Antibody variants against the sulfur carrier protein ThiS

How can an antibody grip a surface where aromatic rings and aliphatic side chains lie beside acidic groups and exposed backbone? This site on the bacterial sulfur carrier protein ThiS poses that problem, since covering its nonpolar parts also takes water away from their polar neighbors. All structures here are modeled, so read every effect on binding as a prediction, not a measurement.

Target sequence: MISITVNEKPIRIEKNTNVLQLLEKLQTPQNGIAVALNNTIITKDFWKYEILDENDSLLIIQATQGG

Starting antibody Fv: VH: EVQLVQSGAEVKKPGSSVKVSCKASGGSFSRYAISWVRQAPGQGLEWMGVILPHYDLTNYAQKFQGRVTITADESTSTAYMELSSLRSEDTAVYYCARTQRKNLFTYFGYWGQGTLVTVSS VL: NFMLTQPHSVSESPGKTVTISCTRSSGSIGLNSVQWYQQRPGSAPTTVIYENSKRFSGVPDRFSGSIDSSSNSASLTISGLKTEDEADYYCQSVSIFSTSWVFGGGTKLTVL

Here is the predicted structure of the unmutated complex.
Amino acid sequence: MISITVNEKPIRIEKNTNVLQLLEKLQTPQNGIAVALNNTIITKDFWKYEILDENDSLLIIQATQGG
Amino acid sequence: EVQLVQSGAEVKKPGSSVKVSCKASGGSFSRYAISWVRQAPGQGLEWMGVILPHYDLTNYAQKFQGRVTITADESTSTAYMELSSLRSEDTAVYYCARTQRKNLFTYFGYWGQGTLVTVSS
Amino acid sequence: NFMLTQPHSVSESPGKTVTISCTRSSGSIGLNSVQWYQQRPGSAPTTVIYENSKRFSGVPDRFSGSIDSSSNSASLTISGLKTEDEADYYCQSVSIFSTSWVFGGGTKLTVL
Repeated sequence: MISITVNEKPIRIEKNTNVLQLLEKLQTPQNGIAVALNNTIITKDFWKYEILDENDSLLIIQATQGG
Repeated sequence: EVQLVQSGAEVKKPGSSVKVSCKASGGSFSRYAISWVRQAPGQGLEWMGVILPHYDLTNYAQKFQGRVTITADESTSTAYMELSSLRSEDTAVYYCARTQRKNLFTYFGYWGQGTLVTVSS
Repeated sequence: NFMLTQPHSVSESPGKTVTISCTRSSGSIGLNSVQWYQQRPGSAPTTVIYENSKRFSGVPDRFSGSIDSSSNSASLTISGLKTEDEADYYCQSVSIFSTSWVFGGGTKLTVL
């Protein structure tokens, strides 16, 4: 298990979890969002290549999405 | 203690090709991105391309598209960069660099020692 | 795509402070993390600053990094300059849309 933050809130996840897997676990809608990992925007096509590690900071930003 | 050891210096004729190797030791290989960066004499660093070996994912700088091929052999933990149609302007030190982490968009934590390629008639 | 522009050279006396700028030509400097690498003559680059302001392992705390959205730039600041700090310094970021790594042109630091 490792500790990361998502929108400044701590969570614990399994080692070797990628960004796509995290978004699925959190049940985050994958459309209409931007994702930044440690101050770098990662586009949807690359979420599966970005492995999360201890103390990573993930920001999930919804663009003009209702409800 | 990851180490990147590159092949030795090369002297090439214009129009030929060069293939530089970069052997990683001291850690795992396949899930770390390896980039190639060159530096012409007296000039700055210039990114050429990247490979993520586990996925065989490559991308090249537009300037080198069509002339550069980056490959990896997971069984030997070795990345290769091949540059074809060499010109005198390709004379440079060629570096391999590996990301610190299992991420594509992250900083380089390790650099090879560099390989001088000289292109002259 | 964008360019990262650095001054060609800077100089300062031992014990003083120098700042090396890195200005992004288009898009926000805050879009992607900025790294700084040091290269001494005849040597491969080594990592100094990553993710805008974090020091790489073994880097003295007199090295610091920052970004400034108003000038759309990153800065490497070296306080308490030592003669061993004399080197070339490169900023670097990523162009996500072209999946490419962009280096600044490099800055030669002279310590007189």

Residues are numbered sequentially along each chain. Each trial is compared with the template, the best design up to that point.

1. What happens when heavy-chain p.Arg101Tyr is combined with light-chain p.Ser33Arg? Arg101 in CDR-H3 forms a salt bridge with target Asp56 and hydrogen-bonds to the target Ile51 backbone, while Ser33 in CDR-L1 hydrogen-bonds to target Asn38, Asn39 and Thr40. The pair is expected to reduce affinity greatly and is dropped. No reliable binding pose emerges. Lost charge pairing or crowding could be responsible, but neither mutation is isolated.

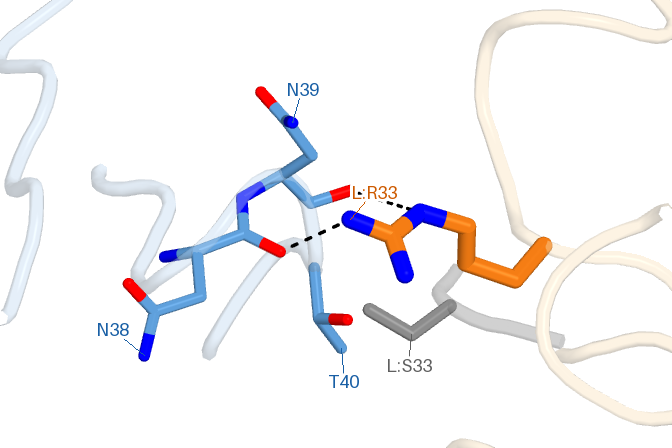
Light-chain p.Ser33Arg beside target Asn38, Asn39 and Thr40, with the old side chain gray, the new one orange and target residues blue. Each close-up shows one of several predicted models, with close polar atoms joined by dashes; the discussion ignores those that don't recur across predictions.

2. How does light-chain p.Ile96Trp fare in CDR-L3, where isoleucine rests against target Ile41? A large reduction in affinity is expected, so the template stands. The complex cannot be modeled with confidence, perhaps because the indole ring is too bulky for this spot.

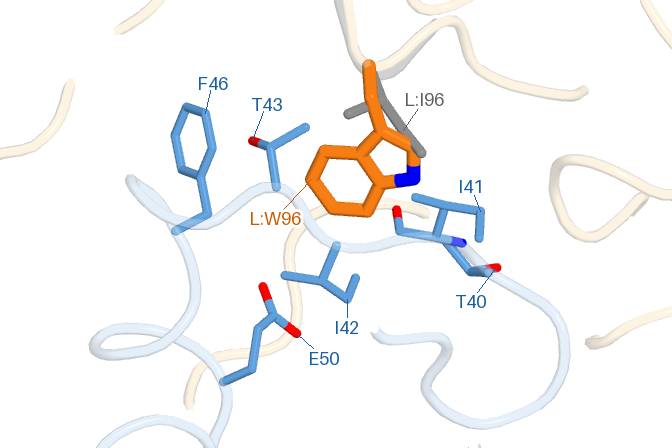
Light-chain p.Ile96Trp, overlaid on the template's pose, near target Ile41, Thr43 and Phe46.

3. What follows from light-chain p.Asn32Ala and p.Asn52Arg together? Asn32 in CDR-L1 grazes target Asn39, Thr40 and Ile41, and Asn52 in CDR-L2 just reaches target Asn39. They are expected to enhance affinity, and both enter the template. Arg52 now lies against target Asn39 and Ala32 brushes target Asn39 and Thr40, although light-chain Ser33 loses a hydrogen bond to Thr40. Arginine's longer reach may help, but the credit belongs to the pair.

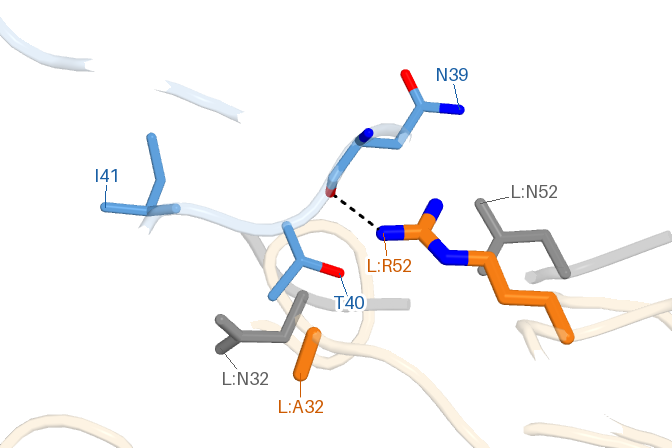
Light-chain p.Asn32Ala and p.Asn52Arg with target Asn39, Thr40 and Ile41.

4. What does light-chain p.Ile96Ala do, shortening the side chain that meets target Ile41? It is expected to reduce affinity sharply, and isoleucine stays. The variant has no dependable pose. Given the tryptophan result, this position probably needs a nonpolar group of intermediate size.

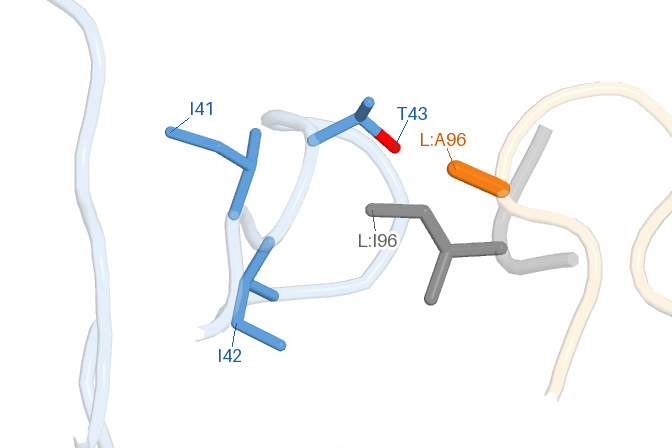
Light-chain p.Ile96Ala, overlaid on the template's pose, near target Ile41, Ile42 and Thr43.

5. What about heavy-chain p.Asn103Met in CDR-H3, where asparagine touches target Glu50 and hydrogen-bonds to the target Ile51 backbone? Expected affinity is essentially unchanged, and the mutation is not kept. Methionine gives up that bond but contacts target Leu37 and Glu50, while heavy-chain Tyr55 gains a hydrogen bond to the target Lys48 backbone. These changes may roughly cancel.

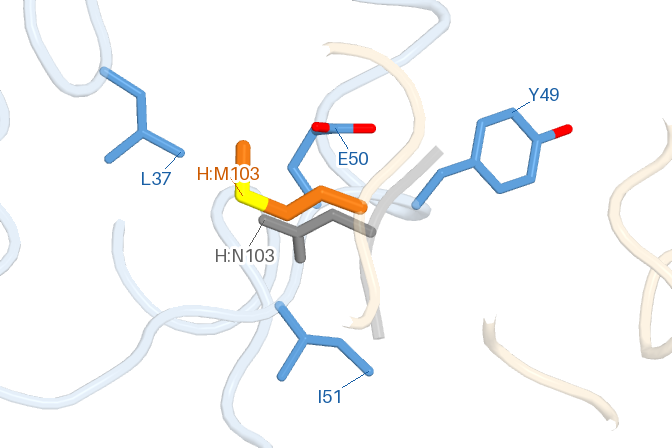
Heavy-chain p.Asn103Met with target Leu37, Tyr49, Glu50 and Ile51.

6. How does light-chain p.Thr99Ala affect binding, given that this CDR-L3 threonine sits against target Phe46? The mutation is expected to enhance affinity and joins the template. Alanine still meets the same ring, so the contacts alone do not explain the gain. A plain methyl group may suit the aromatic surface better than a side chain bearing a hydroxyl.

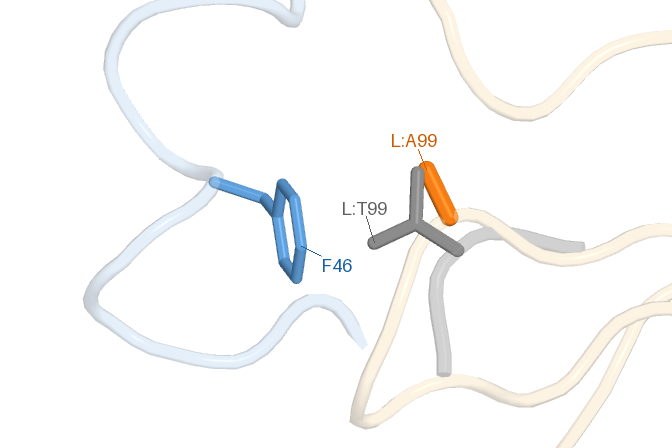
Light-chain p.Thr99Ala beside target Phe46.

7. What is the effect of heavy-chain p.Arg101Gly, at the arginine linked to target Asp56 and the Ile51 backbone? Affinity is expected to fall steeply, so arginine is retained. No trustworthy pose is obtained. Glycine cannot pair with a carboxylate and may also loosen the loop. The tyrosine variant likewise lacked the positive charge.

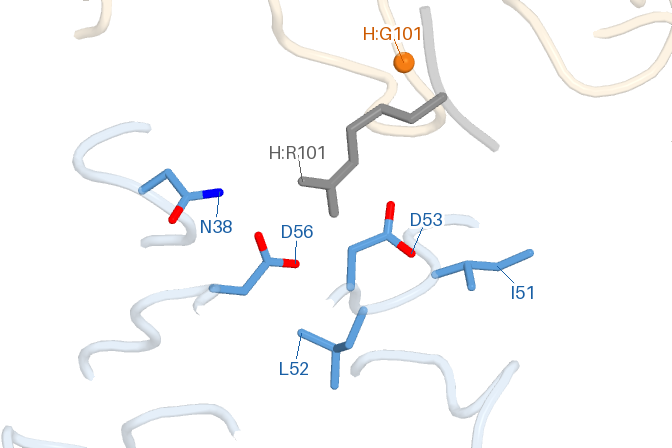
Heavy-chain p.Arg101Gly with target Ile51, Asp53 and Asp56.

8. What comes of heavy-chain p.Tyr55Leu in CDR-H2, whose ring leans on target Tyr49? Little change in affinity is expected, and the template keeps tyrosine. Leucine preserves the contact, suggesting that a ring is optional here. Elsewhere in the heavy chain, Arg31 gains contact with target Asn16 and Ile51, and Arg101 with target Asp53. Possibly offsetting this, Arg101 loses its hydrogen bond to target Ile51, and heavy-chain Asn103 lets go of target Glu50.

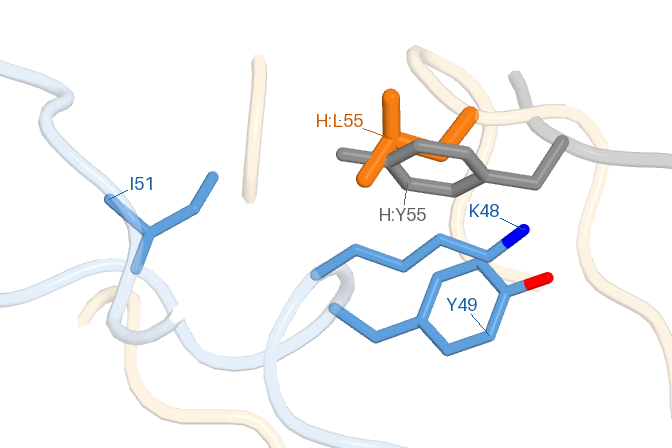
Heavy-chain p.Tyr55Leu with target Lys48, Tyr49 and Ile51.

9. How does heavy-chain p.Asn103Tyr compare with the asparagine, which in this template hydrogen-bonds to target Glu50 and the Ile51 backbone? It is expected to reduce affinity greatly and is set aside. The binding pose is uncertain. Since flexible methionine is tolerated, the rigid bulk of the ring is a likelier cause than lost hydrogen bonding alone.

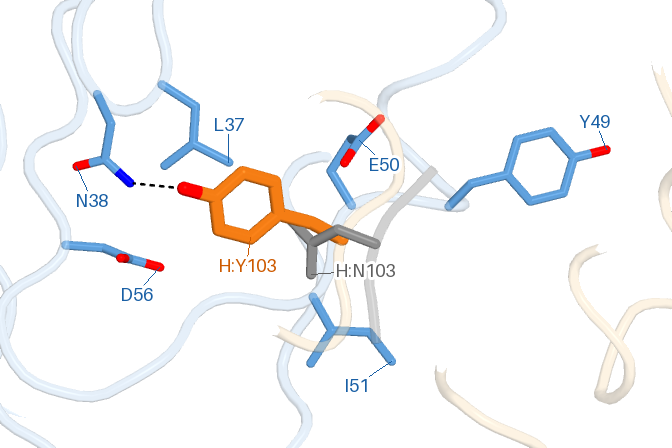
Heavy-chain p.Asn103Tyr with target Leu37, Asn38, Glu50 and Ile51.

10. What if heavy-chain p.Asn103Arg accompanies p.Leu104Pro? Asn103 bonds to target Glu50 and Ile51, while its neighbor Leu104 covers target Phe46 and Tyr49 and offers a backbone hydrogen bond to Glu50. Much lower affinity is expected, and neither mutation is kept. The complex takes no convincing arrangement. Proline lacks the amide hydrogen needed to bond to a carboxylate, though arginine's size could also contribute.

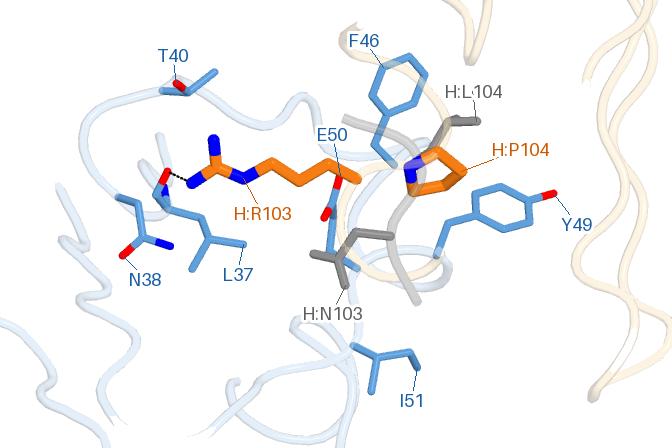
Heavy-chain p.Asn103Arg and p.Leu104Pro with target Phe46, Tyr49, Glu50 and Ile51.

11. What does heavy-chain p.Leu57Phe change in CDR-H2, where leucine touches target Tyr49? Enhanced affinity is expected, making this variant the new template. Phenylalanine keeps that contact and also reaches target Phe46. Its broad ring probably covers the target's aromatic patch more fully.

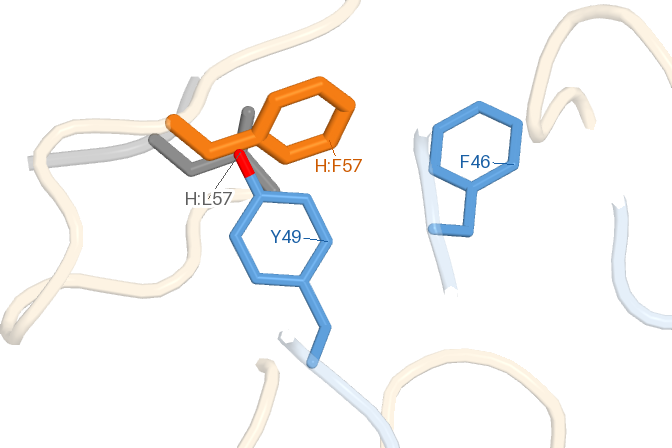
Heavy-chain p.Leu57Phe with target Phe46 and Tyr49.

12. How do heavy-chain p.Lys102Val and light-chain p.Ile96Gln fare together? Lys102 in CDR-H3 lies along target Ile51, their backbones hydrogen-bonded, and Ile96 meets target Ile41. The combination is expected to reduce affinity severely and is discarded. Valine still touches Ile51 but loses the backbone bond. Glutamine stays against Ile41, and its backbone bonds to target Thr43. Either disrupted backbone pairing or a polar amide on a nonpolar surface might explain the loss.

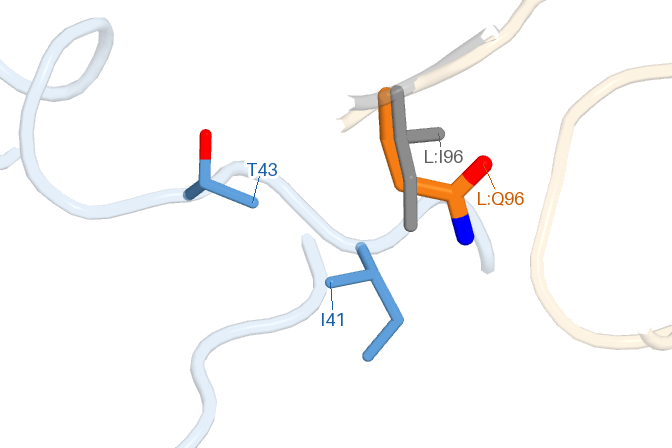
Light-chain p.Ile96Gln with target Ile41 and Thr43.

13. What happens with heavy-chain p.His54Ile, at a CDR-H2 position with no persistent target contact? It is expected to reduce affinity, so histidine remains. Isoleucine makes no steady contact either, and heavy-chain Tyr55 gains a hydrogen bond to the target Lys48 backbone. The contacts do not account for this result.

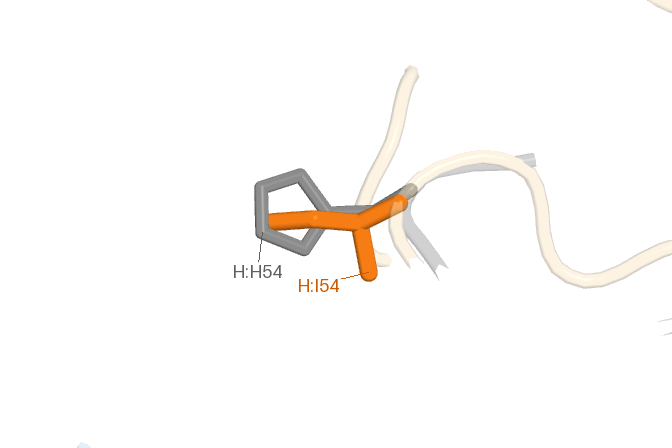
Heavy-chain p.His54Ile, with no target residue near enough to draw.

14. What results from heavy-chain p.Asn103Glu with p.Leu104Tyr? The asparagine bonds to target Glu50 and Ile51, and the leucine contacts target Phe46, Tyr49 and, through its backbone, Glu50. Expected affinity drops far below that of the template, which is retained. No pose can be assigned reliably. The new glutamate may repel target Glu50, or tyrosine may crowd the aromatic patch.

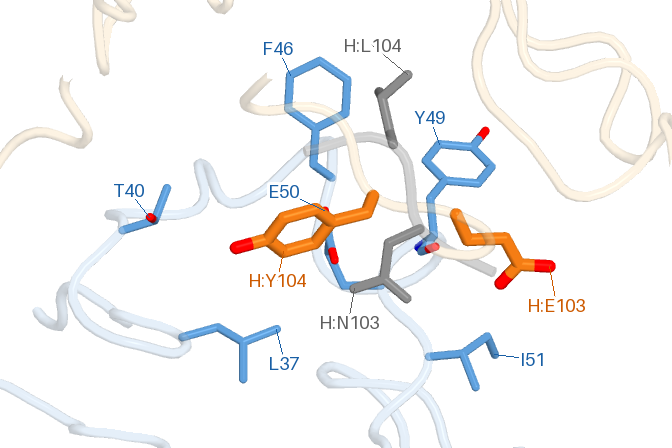
Heavy-chain p.Asn103Glu and p.Leu104Tyr with target Phe46, Tyr49, Glu50 and Ile51.

15. How does heavy-chain p.Asn103Tyr behave alongside p.Phe105His? Asn103 bonds to target Glu50 and Ile51, while Phe105 in CDR-H3 nestles against target Ile42, Phe46 and Glu50, its backbone bonding to Glu50. The pair is expected to reduce affinity greatly and is not adopted. Tyr103 touches target Leu37, Asn38 and Glu50 and hydrogen-bonds to Asn38. His105 meets target Ile42 and Phe46 and bonds to Glu50. Heavy-chain Lys102 gains a bond to target Asn16 but loses its backbone pairing with Ile51, suggesting a displaced loop. Tyrosine is already damaging alone, so histidine's share is unclear.

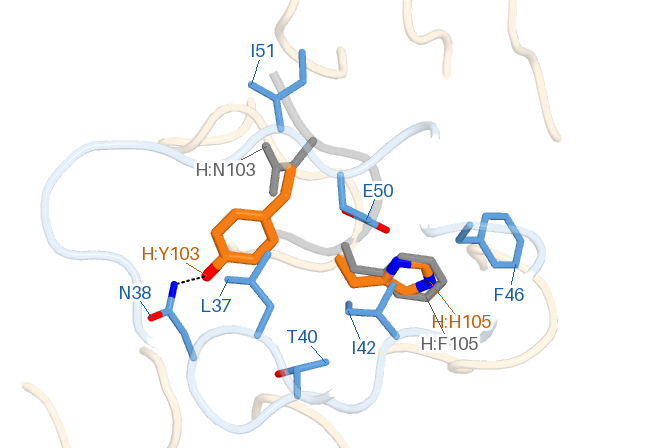
Heavy-chain p.Asn103Tyr and p.Phe105His with target Leu37, Asn38, Ile42, Phe46 and Glu50.

The best design of the series carries light-chain p.Asn32Ala, p.Asn52Arg and p.Thr99Ala with heavy-chain p.Leu57Phe. Together they are expected to enhance affinity greatly over the starting Fv.

Final sequence: VH: EVQLVQSGAEVKKPGSSVKVSCKASGGSFSRYAISWVRQAPGQGLEWMGVILPHYDFTNYAQKFQGRVTITADESTSTAYMELSSLRSEDTAVYYCARTQRKNLFTYFGYWGQGTLVTVSS VL: NFMLTQPHSVSESPGKTVTISCTRSSGSIGLASVQWYQQRPGSAPTTVIYERSKRFSGVPDRFSGSIDSSSNSASLTISGLKTEDEADYYCQSVSIFSASWVFGGGTKLTVL

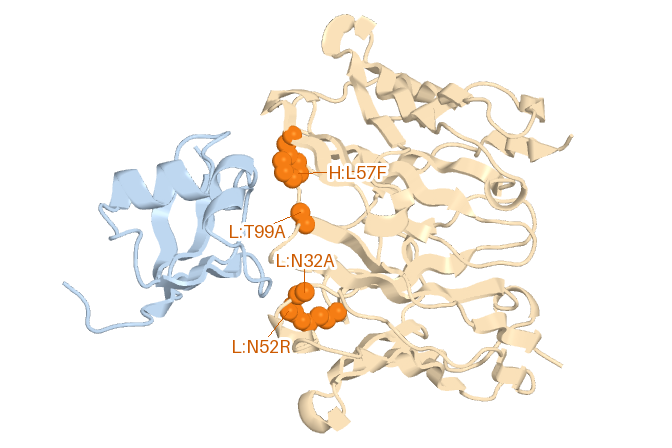
The whole final complex, with the target pale blue, the antibody pale orange and side chains that differ from the start as orange spheres.

What does ThiS want from a binder? The predictions favor a heavy-chain CDR-H3 that satisfies the target's polar groups, with positive Arg101 facing target Asp56, the Lys102 backbone paired with target Ile51, and the Leu104 and Phe105 backbones bonded to target Glu50. Heavy-chain position 103 accepts compact asparagine or flexible methionine.

Around target Phe46 and Tyr49, they favor nonpolar cover from heavy-chain Phe57, Leu104 and Phe105, tyrosine or leucine at heavy-chain position 55, and small light-chain Ala99. Medium-sized light-chain Ile96 suits target Ile41, and light-chain Ala32 and Arg52 are favored as a pair near target Asn39.

The predictions argue against removing heavy-chain Arg101, placing tyrosine at heavy-chain position 103 or isoleucine at 54, and greatly enlarging or shrinking light-chain Ile96. Combinations that disturb the CDR-H3 backbone bonds are also expected to reduce affinity.